A helical minibinder against a Thiothrix WGR domain-containing protein

The starting design was a 93-residue helical minibinder that lay across the strands of its target, a WGR domain-containing protein from Thiothrix, reaching a helix on one side and a loop on the other. All structures and binding outcomes described here were computed, and none was measured.

Target sequence, possibly one domain of the protein: MYTSRLWVHPEKRRYYRASVYKDLLGHWVMVRDWGSLDTKLGGTKTELLAGFGQGKAQLEAVGKRRANHRYQLVEADGIGLGIC

Starting binder: SEEEEAREVVEELYEKFKDDGKKSLAVKLQMVKERMREAESFDEEEQAMDEGERLFEQAGGDEELREKLMRIAEIPSDAPPEERIRTLYEALQ

Folding the sequences together gives this model.
């Protein structure tokens, strides 16, 4: 199972991407990467998850925090998460 | 550790070049990237991004300097310390 969401802050010209999937070793992970749309400045982090449910909950929390800071969701891809 | 040694190298380069207007920007950008790697919150990530963008603004229209900053910026934050330091040295030439 894999899901990914991409947010953009159009005024600051920044992006934030969060992806949840089960890696080749069987671990659930969240990979977050962020940066500038105009330079290559940015970062990435990987976090181990207890499972799919934690990943879903963390994506919802990430989305709420980004919306509170005026990031806009521009892409949502998913297999296995459905519409929620 | 390799991470501690890399931090010491960056600090030494900062002291060496702090009065060089162009080279100090490259070293400062590397320090910003270290802050991004160590950031634990959204606010810390955004603050580091703000500082990095300010460094690019200070480079202005100096295309050669901007290319050096871009080479530093494009190195993945999780790249090995040796690669990060080598890239910084190359930018300081």
């Amino acid at each position: 199972m894999y899901t990914s969401r991409l947010w953009v802050h159009p005024e600051k010209r920044r992006y934030y991407r969060a992806s949840v999937y089960k890696d080749l070793l069987g671990h659930w992970v969240m990979v977050r990467d962020w940066g500038s749309l105009d330079t290559k400045l940015g970062g990435t982090k990987t976090e181990l998850l207890a499972g799919f449910g934690q990943g879903k909950a963390q994506l919802e929390a990430v989305g709420k925090r980004r919306a509170n800071h005026r990031y806009q969701l521009v892409e949502a891809d998913g297999i296995g998460l459905g519409i929620c | 550790s390799e991470e501690e040694e890399a931090r010491e190298v960056v600090e030494e380069l900062y002291e060496k070049f702090k009065d060089d207007g162009k080279k100090s920007l490259a070293v400062k950008l590397q320090m910003v990237k270290e802050r991004m790697r160590e950031a634990e919150s959204f606010d810390e990530e955004e603050q580091a991004m703000d500082e990095g963008e300010r460094l690019f603004e200070q480079a202005g229209g100096d295309e050669e300097l901007r290319e050096k900053l871009m080479r530093i910026a494009e190195i993945p934050s999780d790249a090995p310390p040796e690669e990060r330091i080598r890239t910084l040295y190359e930018a300081l030439q």

The binder's third helix supplied much of the contact. Its F42 rested against target R65, R66, H69 and Y71, E45 lay on target W34, and M49 sat among target R14, W34, G35, S36 and L41. Binder E46, D50 and E53 formed salt bridges with target R14. Alongside, M36 in the second helix met target L41 and G42, while the fourth helix covered the target loop from T39 to L41. This was the first working design.

For the first step, E53->W + S77->T, binding was expected to be much weaker than the working design's. The tryptophan gave up the salt bridge to target R14 and only grazed R14 and L41, while binder loop position 77 stayed marginal. Losing the charge pair was a plausible cause, though the mutations were not separated.

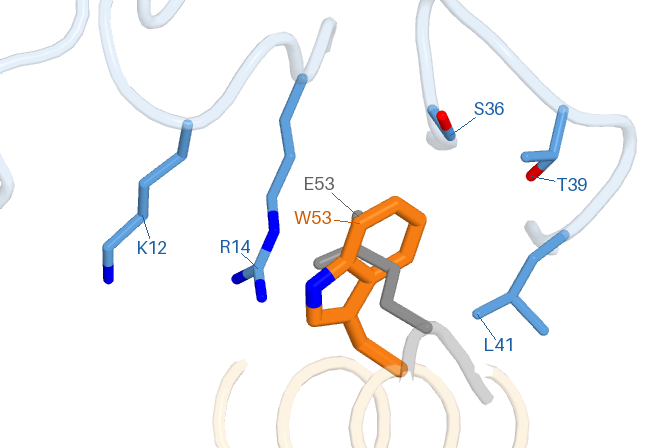
E53->W with target K12, R14, S36, T39 and L41, showing the old side chain in gray, the new one in orange and target residues in blue. Here and below, any dashes link polar atoms that lie close in one sampled model; only those that persist from model to model count as bonds in the text.

M36->L + F42->E was predicted to roughly preserve affinity. The glutamate exchanged aromatic packing for salt bridges to target R65 and R66 and a hydrogen bond to Y16, while the leucine kept target L41 but lost G42. A gain and a loss may have cancelled, and neither mutation was kept.

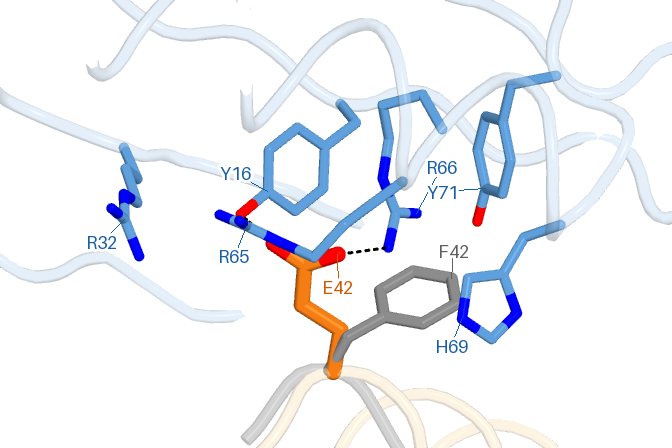
F42->E with target Y16, R32, R65, R66, H69 and Y71.

The F56->L variant came out as an improved binder in the prediction. In the third helix, phenylalanine had rested on target T39, whereas leucine reached both T39 and L41, perhaps because its branched shape fitted this loop better. Binder K33 also gained a hydrogen bond to the backbone of target G42. This became the working design.

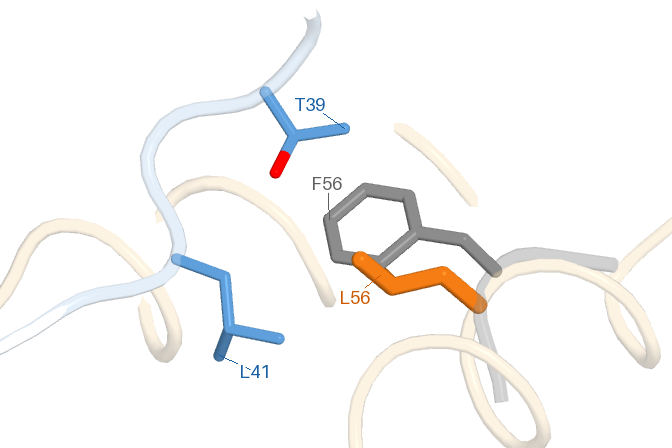
F56->L with target T39 and L41.

With E45->D + E53->L, the computed verdict was greatly worsened binding. The shorter aspartate still touched target W34 but lost the salt bridge that E45 now made to target R66. The leucine exchanged the bridge to target R14 for contact with L41. Either lost charge pair could have mattered.

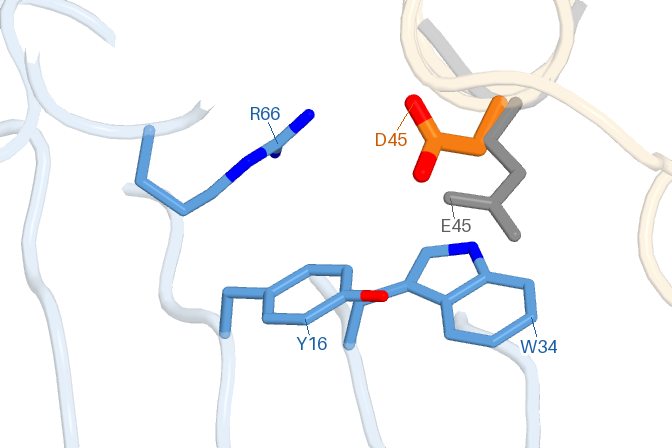
E45->D with target Y16, W34 and R66.

M49->E, the modelling suggested, would make the binder far less potent. Methionine had nestled among target R14, W34, G35, S36 and L41, and with glutamate the binder could not be placed reliably. Burying a charge against tryptophan and leucine was probably too costly, even with an arginine nearby.

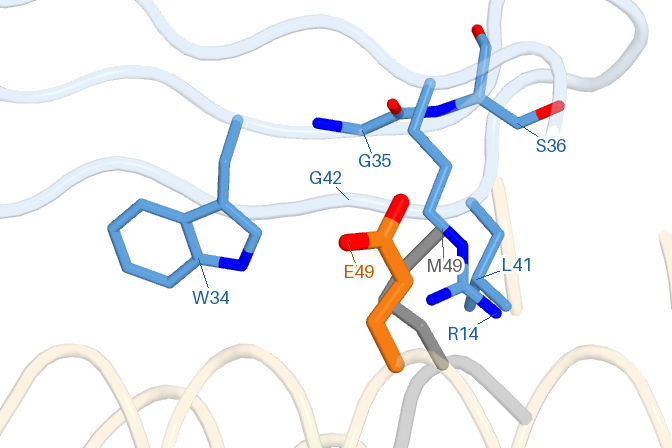
M49->E with target R14, W34, G35, S36, L41 and G42.

Predicted binding after M49->Q + G52->V was sharply reduced. Again no dependable bound arrangement emerged. Glutamine has about the length of methionine but a polar tip, and valine added bulk where glycine had just brushed target L41, so either could have disturbed this patch.

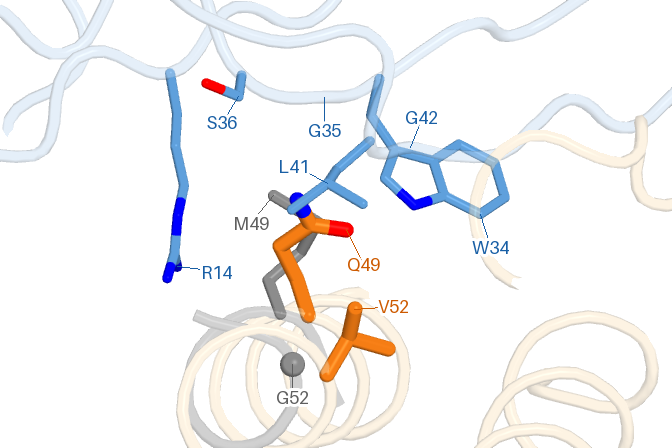
M49->Q + G52->V with target R14, W34, G35, S36, L41 and G42.

For E53->R + M70->R, the expectation was weaker binding. Position 53 lost its bridge to target R14, and position 70, in the fourth helix, let go of target T39 and K40. Both mutations brought positive charge toward an already basic surface, which probably worked against the pair.

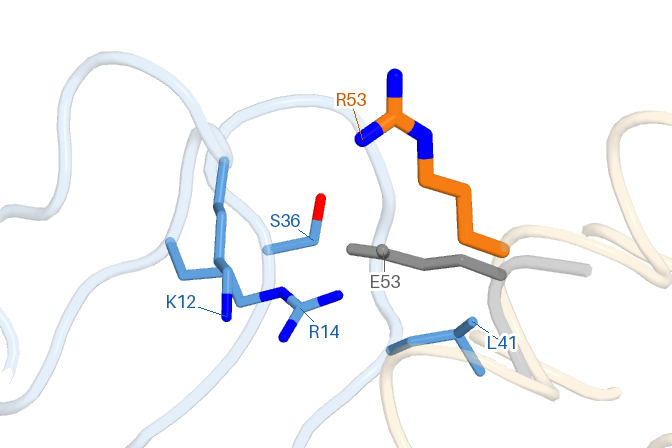
E53->R with target K12, R14, S36 and L41.

E46->V was predicted to reduce affinity greatly. The glutamate had bridged target K12 and R14 and hydrogen-bonded to Y71, while valine scarcely reached the two basic residues. It apparently lacked both the length and the charge for this site.

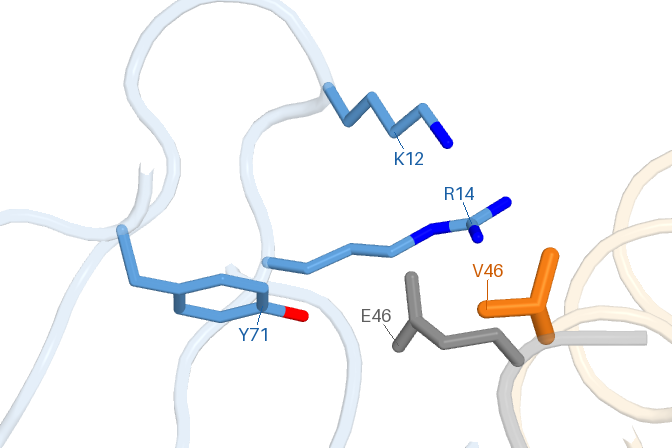
E46->V with target K12, R14 and Y71.

The modelled verdict on F42->E + P81->A was an improved binder. The glutamate again paired with target R65 and R66 and hydrogen-bonded to Y16, suggesting that an acid suited this arginine-rich helix better than a ring did. Binder D43 gained a hydrogen bond to target H69, and binder M36 a backbone hydrogen bond to target K45. Position 81, in the fifth helix, made no lasting contact before or after, so the contacts pointed to E42, although a contribution from A81 could not be excluded. Both mutations joined L56 in the working design.

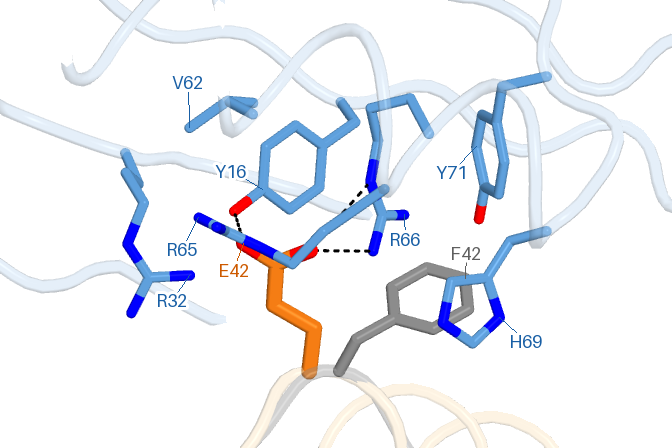
F42->E with target Y16, R32, V62, R65, R66, H69 and Y71.

With M36->L + E42->D, computed binding worsened greatly. Aspartate kept the bridges to target R65 and R66 but lost the hydrogen bond to Y16. Leucine only skimmed target W34, L41, G42 and K45, which methionine had engaged, and binder K33 lost its bond to target G42. This step could not divide the cost between the mutations.

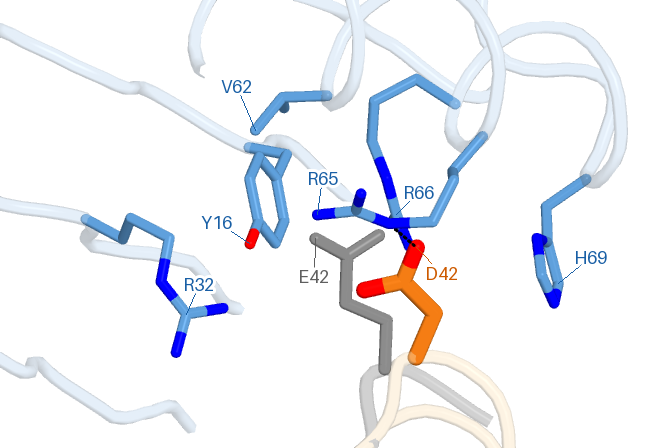
E42->D with target Y16, R32, V62, R65, R66 and H69.

M49->I + D78->L was expected to leave the binder less potent. Isoleucine held target R14, W34 and G35 but fell short of S36 and L41, and the hydrogen bonds from binder K33 and M36 disappeared. L78, in a binder loop, gained contact with target T44. The shorter reach at 49 seemed the likelier liability.

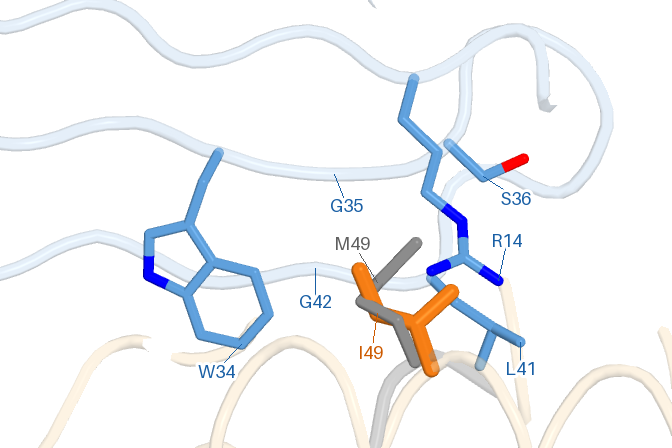
M49->I with target R14, W34, G35, S36, L41 and G42.

After M36->L + E53->M, modelled binding was reduced. Leucine retained only target W34, and the new methionine lay against target R14 and S36 without the former salt bridge. The binder's K33 hydrogen bond was lost as well, and the decline could not be assigned to one mutation from this step.

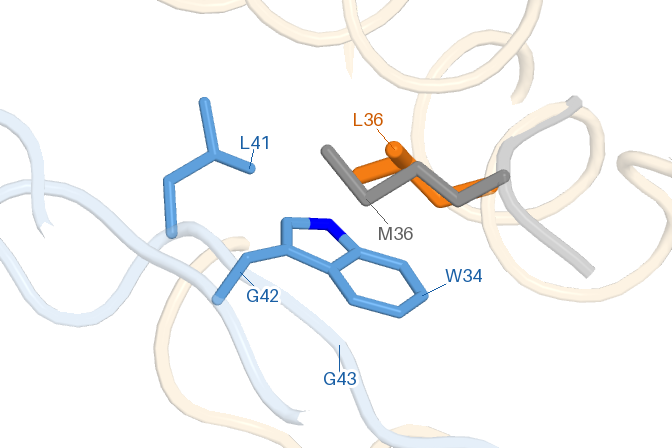
M36->L with target W34, L41, G42 and G43.

For L56->Y, binding was expected to be weaker than the working design's. Like the original phenylalanine, tyrosine touched target T39 but not L41, and binder K33 lost its bond to target G42. The resemblance suggested that an aromatic ring fitted here less well than leucine.

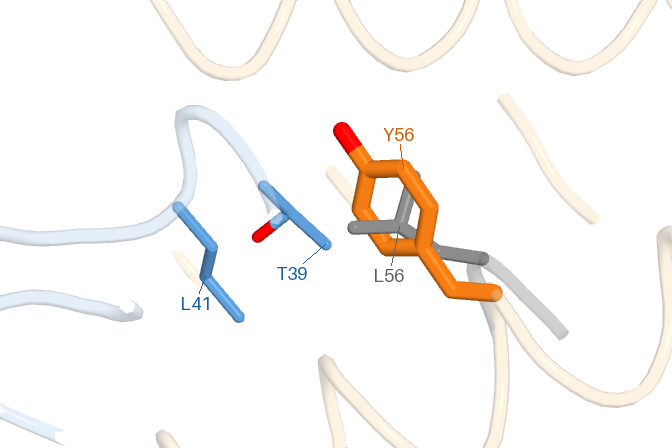
L56->Y with target T39 and L41.

L29->W was predicted to leave affinity about where it was. From the second helix, tryptophan settled on target L41, which leucine had hardly reached, but binder L56 and A73 lost their hold on that same residue. The new contact seemed merely to replace old ones, and the mutation was not kept.

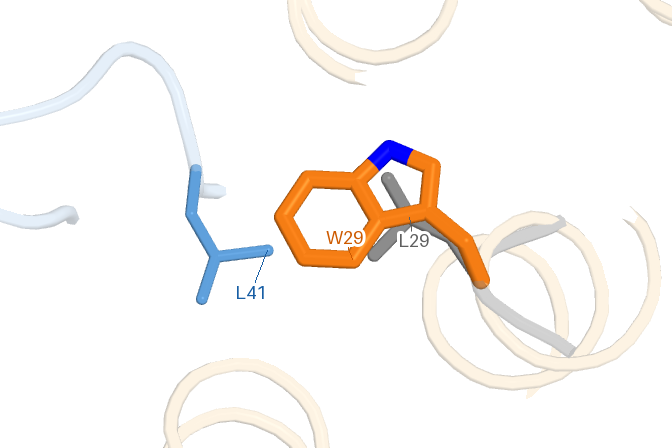
L29->W with target L41.

The M70->S variant was computed to be a roughly equivalent binder. Serine gave up methionine's packing against target T39 and K40, leaving only a glancing touch on K40, so that packing apparently contributed little. The working design kept M70.

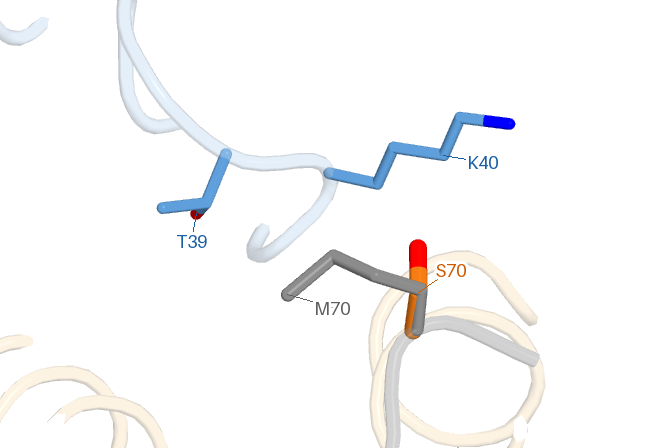
M70->S with target T39 and K40.

For M36->L alone, the predicted verdict was much worse binding. Leucine kept target W34 but lost L41, G42 and the backbone hydrogen bond to K45, and the binder's K33 bond went too. The slender, flexible methionine probably lay along this surface in a way a branched chain could not. This supported the idea that L36 had masked a benefit of E42 in the second step, albeit in a different background. It also meant that E53->M need not have been harmful, since its pairing with L36 had fared less badly.

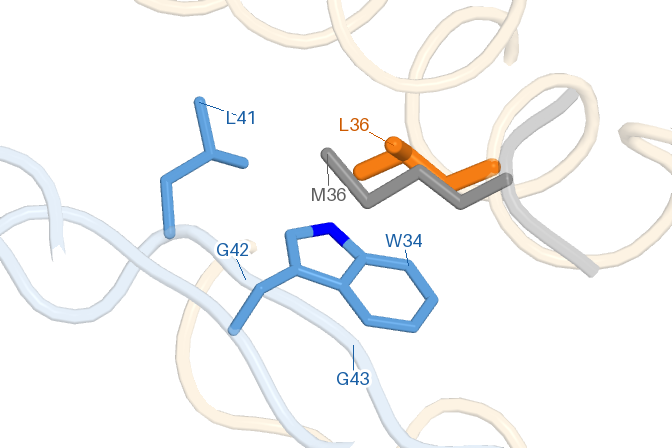
M36->L with target W34, L41, G42 and G43.

M70->Q + P76->E looked about equally potent in the modelling. Glutamine preserved the contacts with target T39 and K40 and added a hydrogen bond to the K40 backbone. In the binder's loop, E76 found no stable partner, while S77 came to rest on target T44. The added contacts brought no evident gain, and the pair was not carried forward.

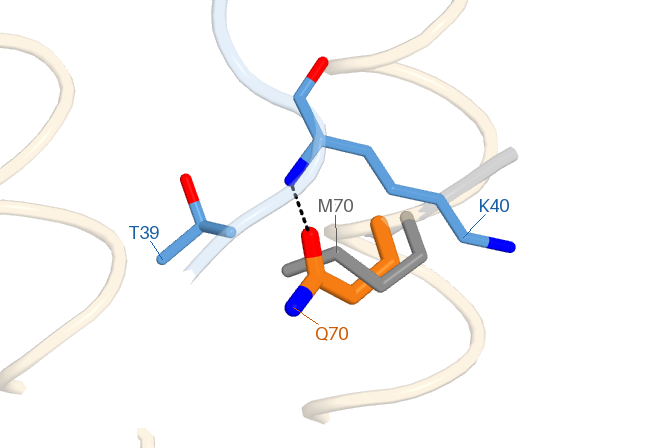
M70->Q with target T39 and K40.

Predicted binding after E46->Y fell steeply. Tyrosine lay against target Y71 and hydrogen-bonded to R66, but surrendered the glutamate's salt bridges to target R14 and R66 and its hydrogen bond to Y71. Binder K33, M36 and E42 also lost hydrogen bonds. As with valine, the missing carboxylate was the likely cause.

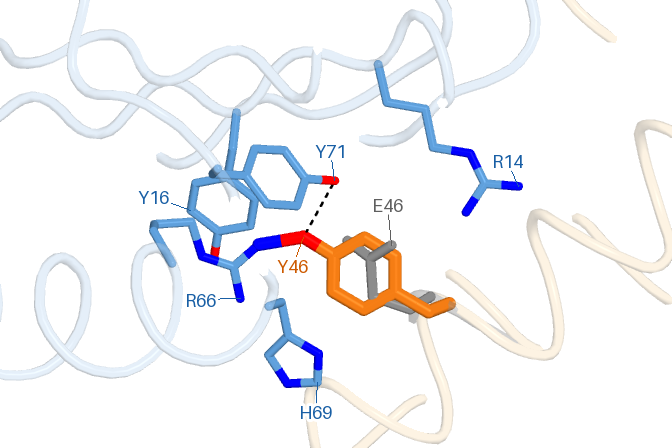
E46->Y with target R14, Y16, R66, H69 and Y71.

The best design overall carried F42->E + F56->L + P81->A. It was predicted to bind far better than the starting design, with a confidently modelled interface.

Final binder: SEEEEAREVVEELYEKFKDDGKKSLAVKLQMVKERMREAESEDEEEQAMDEGERLLEQAGGDEELREKLMRIAEIPSDAPAEERIRTLYEALQ

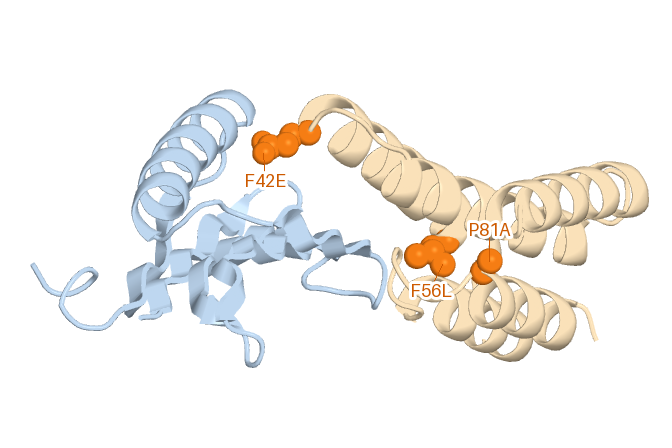
The whole final complex, with the target in pale blue, the binder in pale orange and the side chains that differ from the start as orange spheres.

The predictions favored a binder that met this target's basic residues with acids and covered its W34 and L41 with flexible nonpolar side chains. On the acidic side, that meant glutamate at binder position 46 for target R14, R66 and Y71, and glutamate at 42 for target R65, R66 and Y16. Keeping binder E45 and E53 was also the safer choice, although they were only ever changed alongside other mutations. On the nonpolar side, it meant methionine at binder positions 36 and 49 and leucine at 56. Binder positions 29, 70 and 76 tolerated some change without benefit. The predictions argued against leucine at 36, aromatic rings at 56, an uncharged residue at 46 and an acid at 49, and, less directly, against other replacements at 49, shortened acids and added positive charge facing the target.